A protein surface that mixes charged groups with exposed hydrophobic side chains sets a binder a double task: to cover the nonpolar patches while replacing the hydrogen bonds that polar groups lose as water is displaced. Here that surface belongs to a pair of leucine-rich repeats from Rubripirellula lacrimiformis, and the binder is an antibody Fv.

Target: MNKSQRLRYLASAIEGSGAKANDAYGIDAHESQLADRHVVALAGWADLQFLIANFSRITNFSLPLICEFGRLTDLAIGGTRITDSAIRSAKFPDSITHLSLSDIPLTESSVENIR

Starting design: VH: QVQLKQSDAELVKPGASVKISCKASGYTFTGYFMHWVKQKPEQGLDWIGYINPADGTIKYNEKFKDKVTLTADKSSSTASMHLNSLTSEDSAVYFCKRSSSANDYWGQGTTLTVSS VL: DILMTQSHKFMSTSVGDRVSITCKASQDVNRFLAWYQQKPGRSPKVLIYSASRRHTGVPDRFTGSGSGTDFTLTISNVQSEDLTDYFCQQYYSLPYTFGVGTKLELK

A model of the two together, with the target as the first chain:
């Protein structure tokens, strides 16, 4: 899939959310209406490298799906409806180098899980 | 073309209330958060709060929570900020802005002058 | 609240020079840092978001760098229209906060 085809796929998956497909490998959904249904639409594409979804509408339902992106390097999910309990049990992919959980109250057990 | 058109400058007396409006065009109003920012002359900017027009969710900076009420009207694509119990400390330029990311756009500003 | 510190309120430069404006966050803001330009009597204009990404239409001479707590806006080949105010903003955690600004002026 070339760059244009990847951008069209991403744009289709996030249609109506206010998010932007960026660099064919990522989604900028900061302060957008990105929701669980958009994450489901993205789940078929393994090449996603960054997902910036702070202050979006995603919930605990999306987190396991997000964690299946094996090339994901940058993930931001602060200020969403994702809670400590989901973070505590999440299996984040080894590829992640930048993880933002701002404005989510975390227990010590969740902090240990993300190390 | 994304545009945020703010209401005209206001001159008001202490103790009064004022409504500053921000009419959005060129995009889907409910797709993005609307923020409000205060700027006093020769000073930095203060973030007031945001409203999500899609669901009415609001967050205030604690220092403004008793001063400001944010609203959004989907039918007119207009966000509004109400300031109450005005004092000279409220004299400033107030901006609406869309999102704090790749989608950042600013209104032209509304000057509020509070004088007796 | 996260304090955003710009250590220089004023900086002097010449047209054609390279200048770097710094911004320091009191705690980690990841890459959620924007740089704004503001001309007198005008609304702010975003130059850089996500620490290093240029907003649409921003000239290449504006470069953002850094992550975490230390951030830099670099202007290469300074033009006369660049002699104005610059400030940073974190959008990592509520309340969002701004630096007080750096005024770039002619040497």
């Amino acid at each position: 899939m070339n760059k244009s085809q990847r951008l069209r796929y991403l744009a289709s998956a996030i249609e109506g959310s206010g998010a932007k497909a960026n660099d064919a490998y990522g989604i900028d959904a900061h302060e957008s209406q990105l929701a669980d249904r958009h994450v489901v639409a993205l789940a078929g594409w393994a090449d996603l490298q960054f997902l910036i979804a702070n202050f979006s509408r995603i919930t605990n339902f999306s987190l396991p799906l997000i964690c299946e992106f094996g090339r994901l390097t940058d993930l931001a999910i602060g200020g969403t409806r994702i809670t400590d309990s989901a973070i505590r049990s999440a299996k984040f992919p080894d590829s992640i180098t930048h993880l933002s959980l701002s404005d989510i109250p975390l227990t010590e057990s969740s902090v240990e899980n993300i190390r | 073309q994304v545009q945020l058109k703010q209401s005209d400058a206001e001159l008001v007396k202490p103790g009064a209330s004022v409504k500053i409006s921000c009419k959005a065009s060129g995009y889907t109003f409910t797709g993005y958060f609307m923020h409000w920012v205060k700027q006093k002359p020769e000073q930095g900017l203060d973030w007031i709060g945001y409203i999500n027009p899609a669901d009415g969710t609001i967050k205030y900076n604690e220092k403004f929570k008793d001063k400001v009420t944010l609203t959004a009207d989907k039918s007119s694509s207009t966000a509004s900020m109400h300031l109450n119990s005005l004092t000279s400390e409220d004299s400033a330029v107030y901006f609406c802005k869309r999102s704090s990311s790749a989608n950042d756009y600013w209104g032209q500003g509304t000057t509020l002058t509070v004088s007796s | 609240d996260i304090l955003m510190t710009q250590s220089h309120k004023f900086m002097s430069t010449s047209v054609g020079d390279r200048v770097s404006i710094t911004c320091k966050a009191s705690q980690d803001v990841n890459r959620f840092l924007a740089w704004y330009q503001q001309k007198p009597g005008r609304s702010p204009k975003v130059l850089i978001y996500s620490a290093s990404r240029r907003h649409t239409g921003v000239p290449d001479r504006f470069t953002g760098s850094g992550s975490g707590t230390d951030f830099t806006l670099t202007i290469s080949n300074v033009q006369s229209e660049d002699l104005t105010d610059y400030f940073c903003q974190q959008y990592y955690s509520l309340p969002y906060t701004f630096g007080v600004g750096t005024k770039l002026e002619l040497k």

Every structure and binding effect below is computed, not measured. Numbering runs sequentially along each chain rather than following an antibody scheme. Each trial makes one substitution in the parent, the best design so far.

Problem: Does heavy-chain Y50D lose or gain affinity relative to the parent?

Solution: It is predicted to lose affinity. This CDR-H2 tyrosine only grazes target F55, yet the aspartate variant cannot be placed reliably. A negative charge near target E31 may be unfavorable.

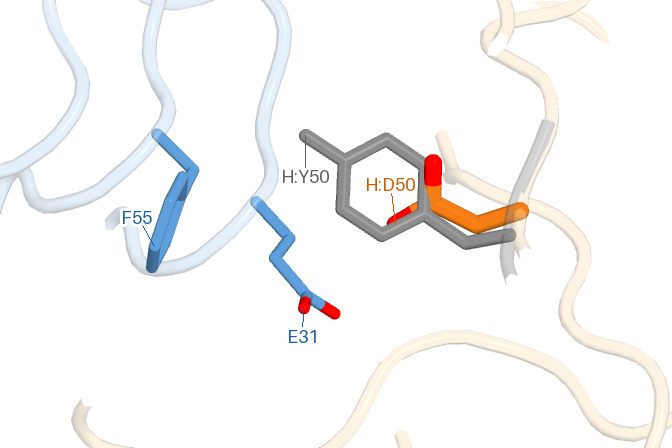
Heavy-chain Y50D with target E31 and F55, showing the old side chain in gray, the new in orange and target residues in blue. In every panel, a dashed line is a polar contact in that particular model; the description keeps to bonds found in a majority of the models.

Problem: Would light-chain Y96F bind more weakly than the parent, or more strongly?

Solution: More weakly, in the prediction. The CDR-L3 tyrosine hydrogen-bonds to target H30 and E31. Phenylalanine still rests against target F55 but makes neither bond, which suggests that the hydroxyl matters.

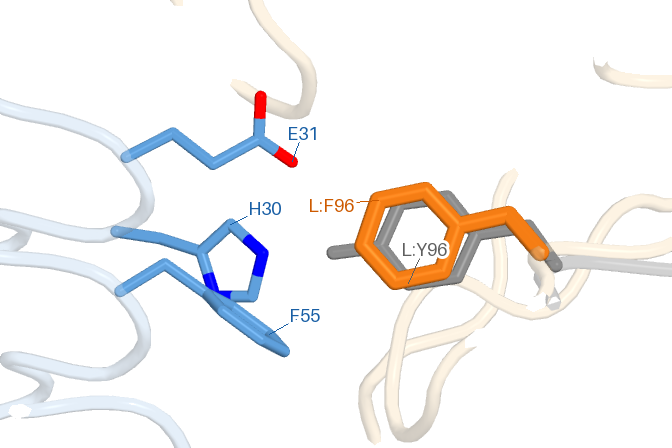
Light-chain Y96F with target H30, E31 and F55.

Problem: What is the binding consequence of light-chain S93D?

Solution: Greatly reduced predicted binding. Serine in CDR-L3 hydrogen-bonds to target D103, whereas the variant has no dependable pose. Repulsion between the two carboxylates is a plausible cause.

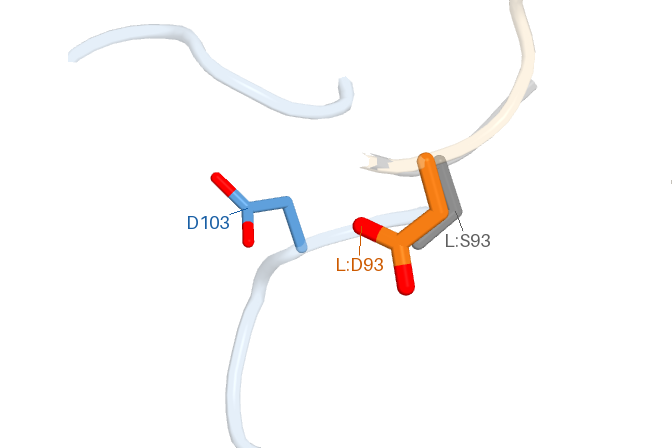
Light-chain S93D with target D103.

Problem: Is heavy-chain G31N neutral for binding?

Solution: No, it is predicted to be beneficial. Glycine in CDR-H1 only brushes target S17, G18 and Q33. Asparagine packs against G18, probably filling space that glycine leaves empty. This variant becomes the parent.

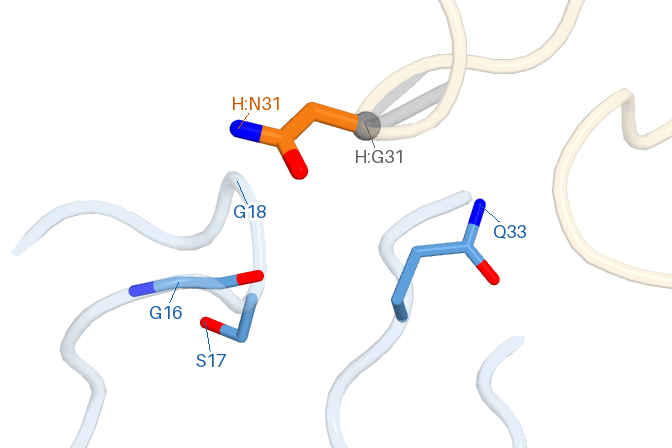
Heavy-chain G31N with target S17, G18 and Q33.

Problem: Does light-chain F32Y make the binder stickier?

Solution: No, less sticky, as modelled. The CDR-L1 ring keeps target I52 but trades target A76 for S100. Its added hydroxyl finds no hydrogen bond to the target and may be costly to bury.

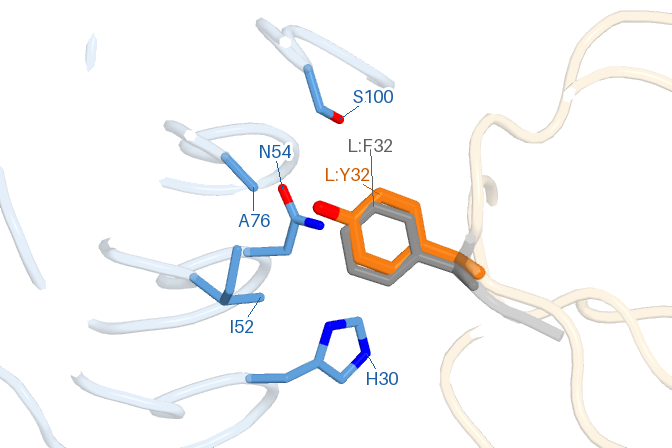
Light-chain F32Y with target I52, A76 and S100.

Problem: Would light-chain R53K make binding worse or better?

Solution: Neither, by prediction. The CDR-L2 arginine scarcely reaches target N22, and lysine keeps the charge without making any lasting contact. The parent retains arginine.

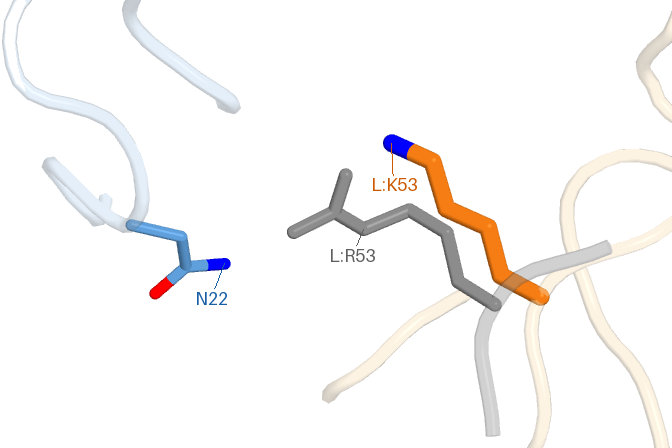
Light-chain R53K with target N22.

Problem: Does heavy-chain N31L lose or gain affinity?

Solution: Neither gain nor loss is predicted. Leucine also packs against target G18, so this position seems to want a side chain more than specifically an amide. Among other shifts, its backbone bonds to target Q33 while heavy-chain A54 loses that residue. Asparagine stays.

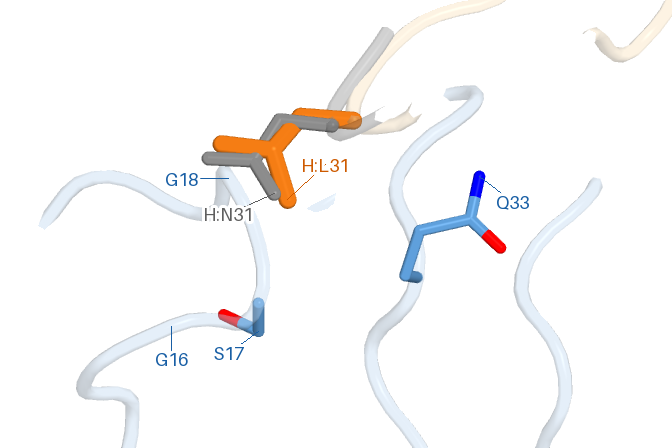
Heavy-chain N31L with target G18 and Q33.

Problem: Would light-chain S93E bind more weakly or more strongly?

Solution: Weaker binding is expected. Serine's hydrogen bond to target D103 disappears, as does the backbone bond from light-chain L94, and gains elsewhere do not compensate. As with aspartate, like charges probably repel.

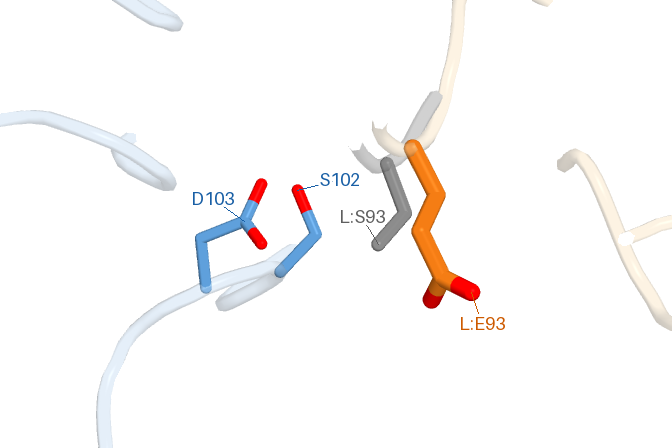
Light-chain S93E with target S102 and D103.

Problem: What does heavy-chain Y32R do to binding?

Solution: It reduces predicted binding. The CDR-H1 tyrosine lies against target G18, while arginine hydrogen-bonds to the target backbone at G18, D28 and H30. However, heavy-chain S100 loses its backbone bond to target E31, and heavy-chain N103 its bond to target K20. The new bonds apparently do not repay the disruption.

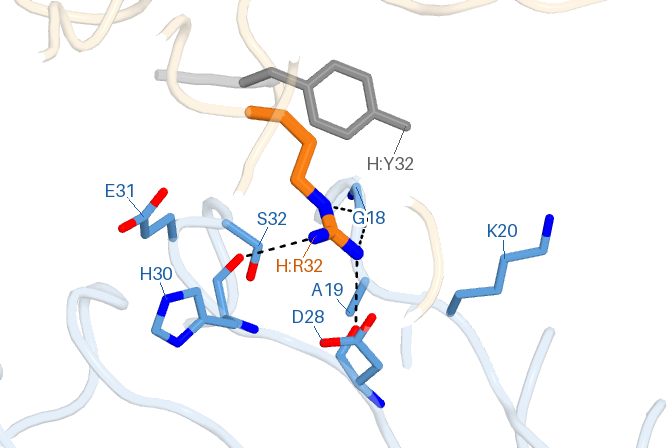
Heavy-chain Y32R with target G18, K20, D28, H30 and E31.

Problem: Is light-chain Y96W a neutral substitution?

Solution: No, it is predicted to be highly detrimental. Tryptophan packs against target E31 and F55 but loses tyrosine's hydrogen bonds to target H30 and E31. Together with phenylalanine, it suggests that a ring alone is insufficient, and its bulk may add strain.

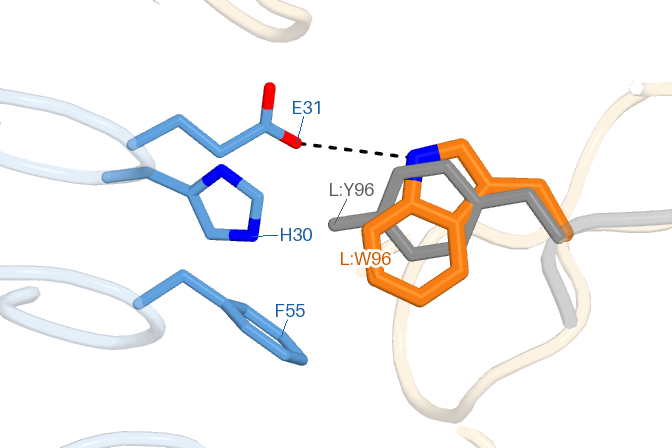
Light-chain Y96W with target H30, E31 and F55.

Problem: Does heavy-chain S100V make the binder stickier?

Solution: No, it is modelled as less sticky. This CDR-H3 serine bonds to target E31 through both backbone and side chain. Valine, lacking a hydroxyl, only leans on target H30, and two light-chain bonds to target D103 also vanish. The lost polar pairing probably outweighs the gains.

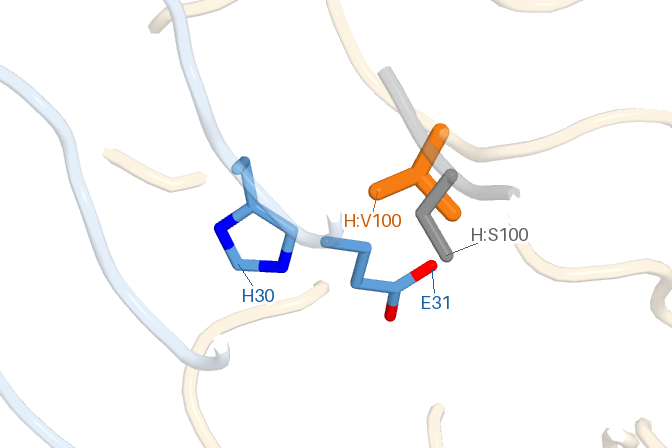
Heavy-chain S100V with target H30 and E31.

Problem: Would heavy-chain S99T make binding worse or better?

Solution: Worse, by prediction. Either residue at this CDR-H3 position only skims target E31, but with threonine, heavy-chain S100 loses its backbone bond to E31 and heavy-chain N103 releases target K20. The extra methyl may nudge the loop.

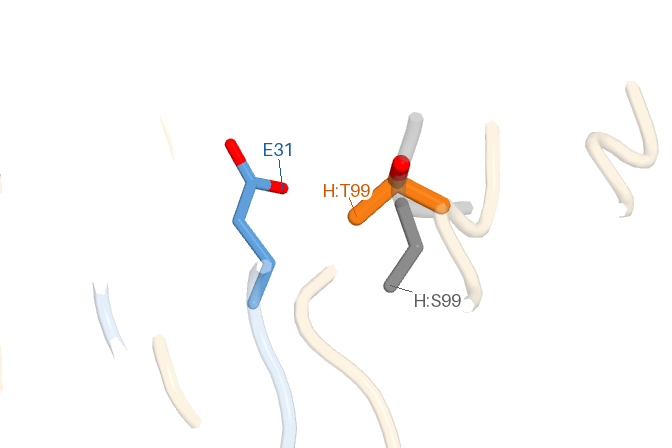
Heavy-chain S99T with target E31.

Problem: Does heavy-chain F33E lose or gain affinity?

Solution: A large loss is predicted. The CDR-H1 phenylalanine packs against target E31 and F55, and no trustworthy pose emerges with glutamate. Removing the ring and bringing an acid near E31 probably both hurt.

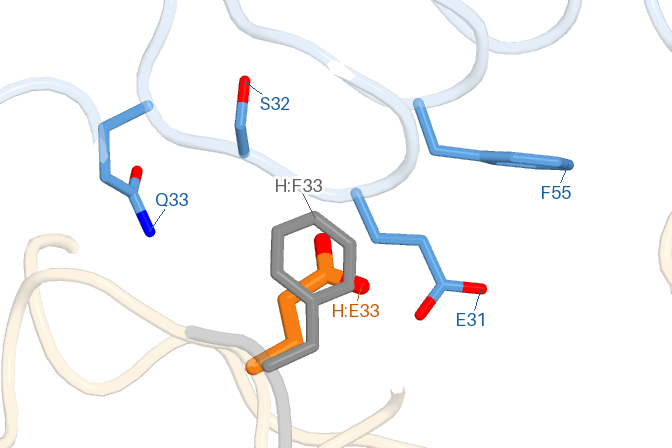
Heavy-chain F33E overlaid on the parent's pose, with target E31 and F55.

Problem: Would light-chain F32L bind more weakly or more strongly?

Solution: More strongly, as computed. Leucine keeps target I52 and gives up target A76. Heavy-chain Y32 and S99 gain bonds to the backbone of target G18 and H30, respectively, although some contacts with target Q33 and D103 go. A smaller hydrophobic group may let the interface resettle. The substitution is carried forward.

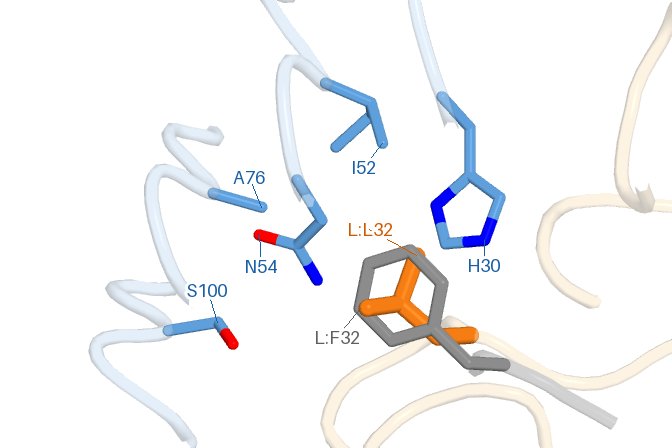
Light-chain F32L with target H30, I52 and A76.

Problem: What is the binding consequence of light-chain L94F?

Solution: Enhanced predicted binding. Both residues at this CDR-L3 position contact target F55, but an aromatic ring may fit it better. Heavy-chain F33 also gains a backbone-to-backbone hydrogen bond with target E31. This variant becomes the parent.

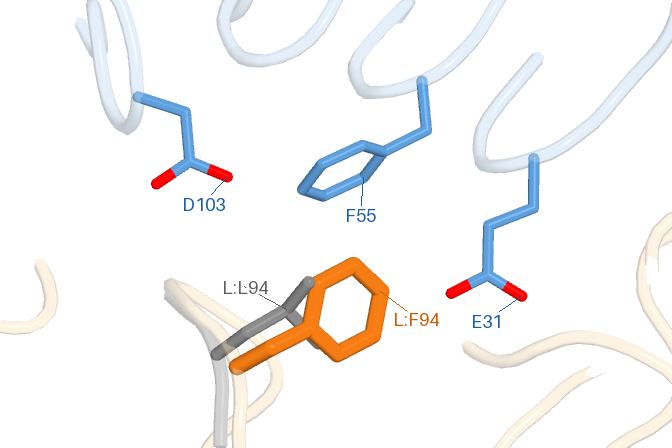
Light-chain L94F with target E31, F55 and D103.

Problem: Is light-chain L32P neutral for binding?

Solution: No, it is predicted to be severely detrimental. In this parent, leucine lightly touches target I52, N54 and S100, while proline grazes only N54. The backbone bond between heavy-chain F33 and target E31 is lost too. These changes hardly explain so large an effect; proline may distort CDR-L1.

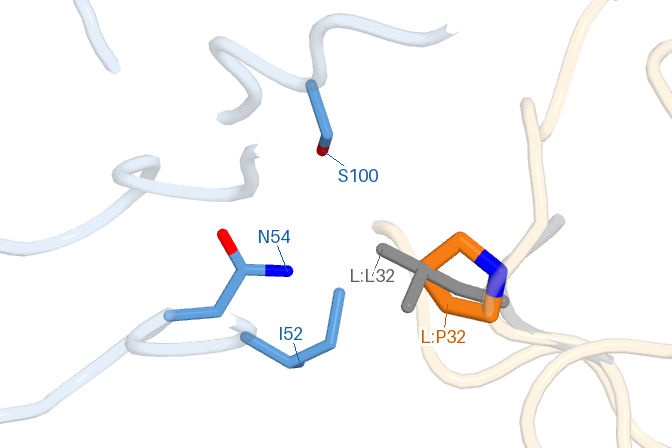
Light-chain L32P with target I52, N54 and S100.

Problem: Does light-chain R53Y make the binder stickier?

Solution: No, far less sticky in the model. Arginine now forms a salt bridge with target D23 and lies against target F50. Tyrosine keeps F50 and hydrogen-bonds to D23, but carries no charge. Losing the ion pair, plus bonds elsewhere to the backbone of target H30, E31 and L99, probably explains the drop.

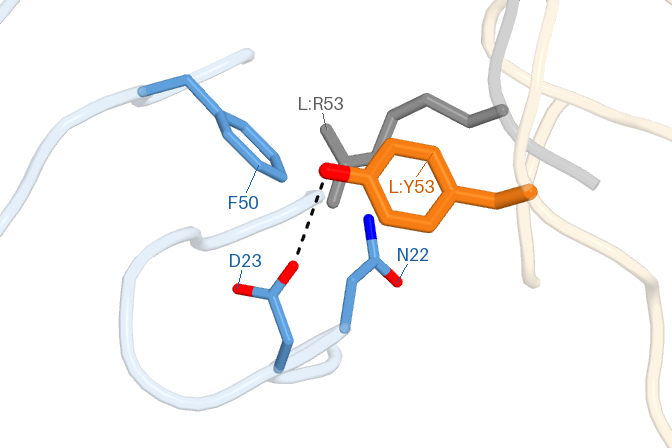
Light-chain R53Y with target N22, D23 and F50.

The best design overall combines heavy-chain G31N with light-chain F32L+L94F. It is predicted to bind far better than the starting design, with a confidently modelled interface.

Final design: VH: QVQLKQSDAELVKPGASVKISCKASGYTFTNYFMHWVKQKPEQGLDWIGYINPADGTIKYNEKFKDKVTLTADKSSSTASMHLNSLTSEDSAVYFCKRSSSANDYWGQGTTLTVSS VL: DILMTQSHKFMSTSVGDRVSITCKASQDVNRLLAWYQQKPGRSPKVLIYSASRRHTGVPDRFTGSGSGTDFTLTISNVQSEDLTDYFCQQYYSFPYTFGVGTKLELK

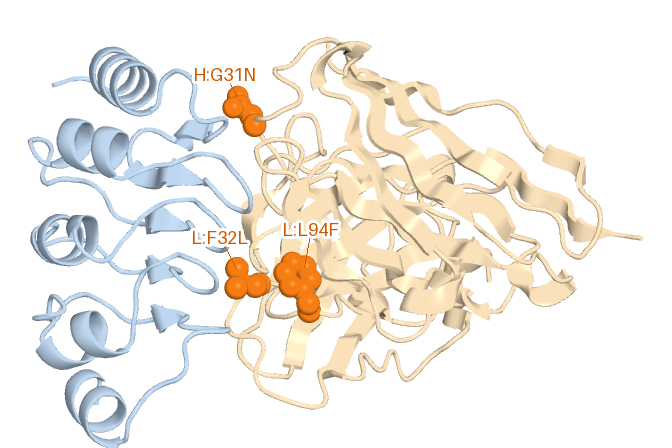
The final complex, with the target in pale blue, the binder in pale orange and the substituted side chains as orange spheres.

The predictions favor a binder that surrounds target H30, E31 and F55 with hydrogen-bonding groups and aromatic rings. Light-chain Y96 and heavy-chain H35 and S99 supply the hydrogen bonds, while heavy-chain F33 and light-chain F94 cover F55. Serine is preferred to the branched replacements tried at heavy-chain 99 and 100.

Around that center, they favor asparagine or leucine at heavy-chain 31 and tyrosine at heavy-chain 32, both against target G18, along with leucine at light-chain 32 and a positive charge at light-chain 53 for target D23. They disfavor acids near target E31 or D103, rings without the hydroxyl at light-chain 96, proline or tyrosine at light-chain 32, and arginine at heavy-chain 32.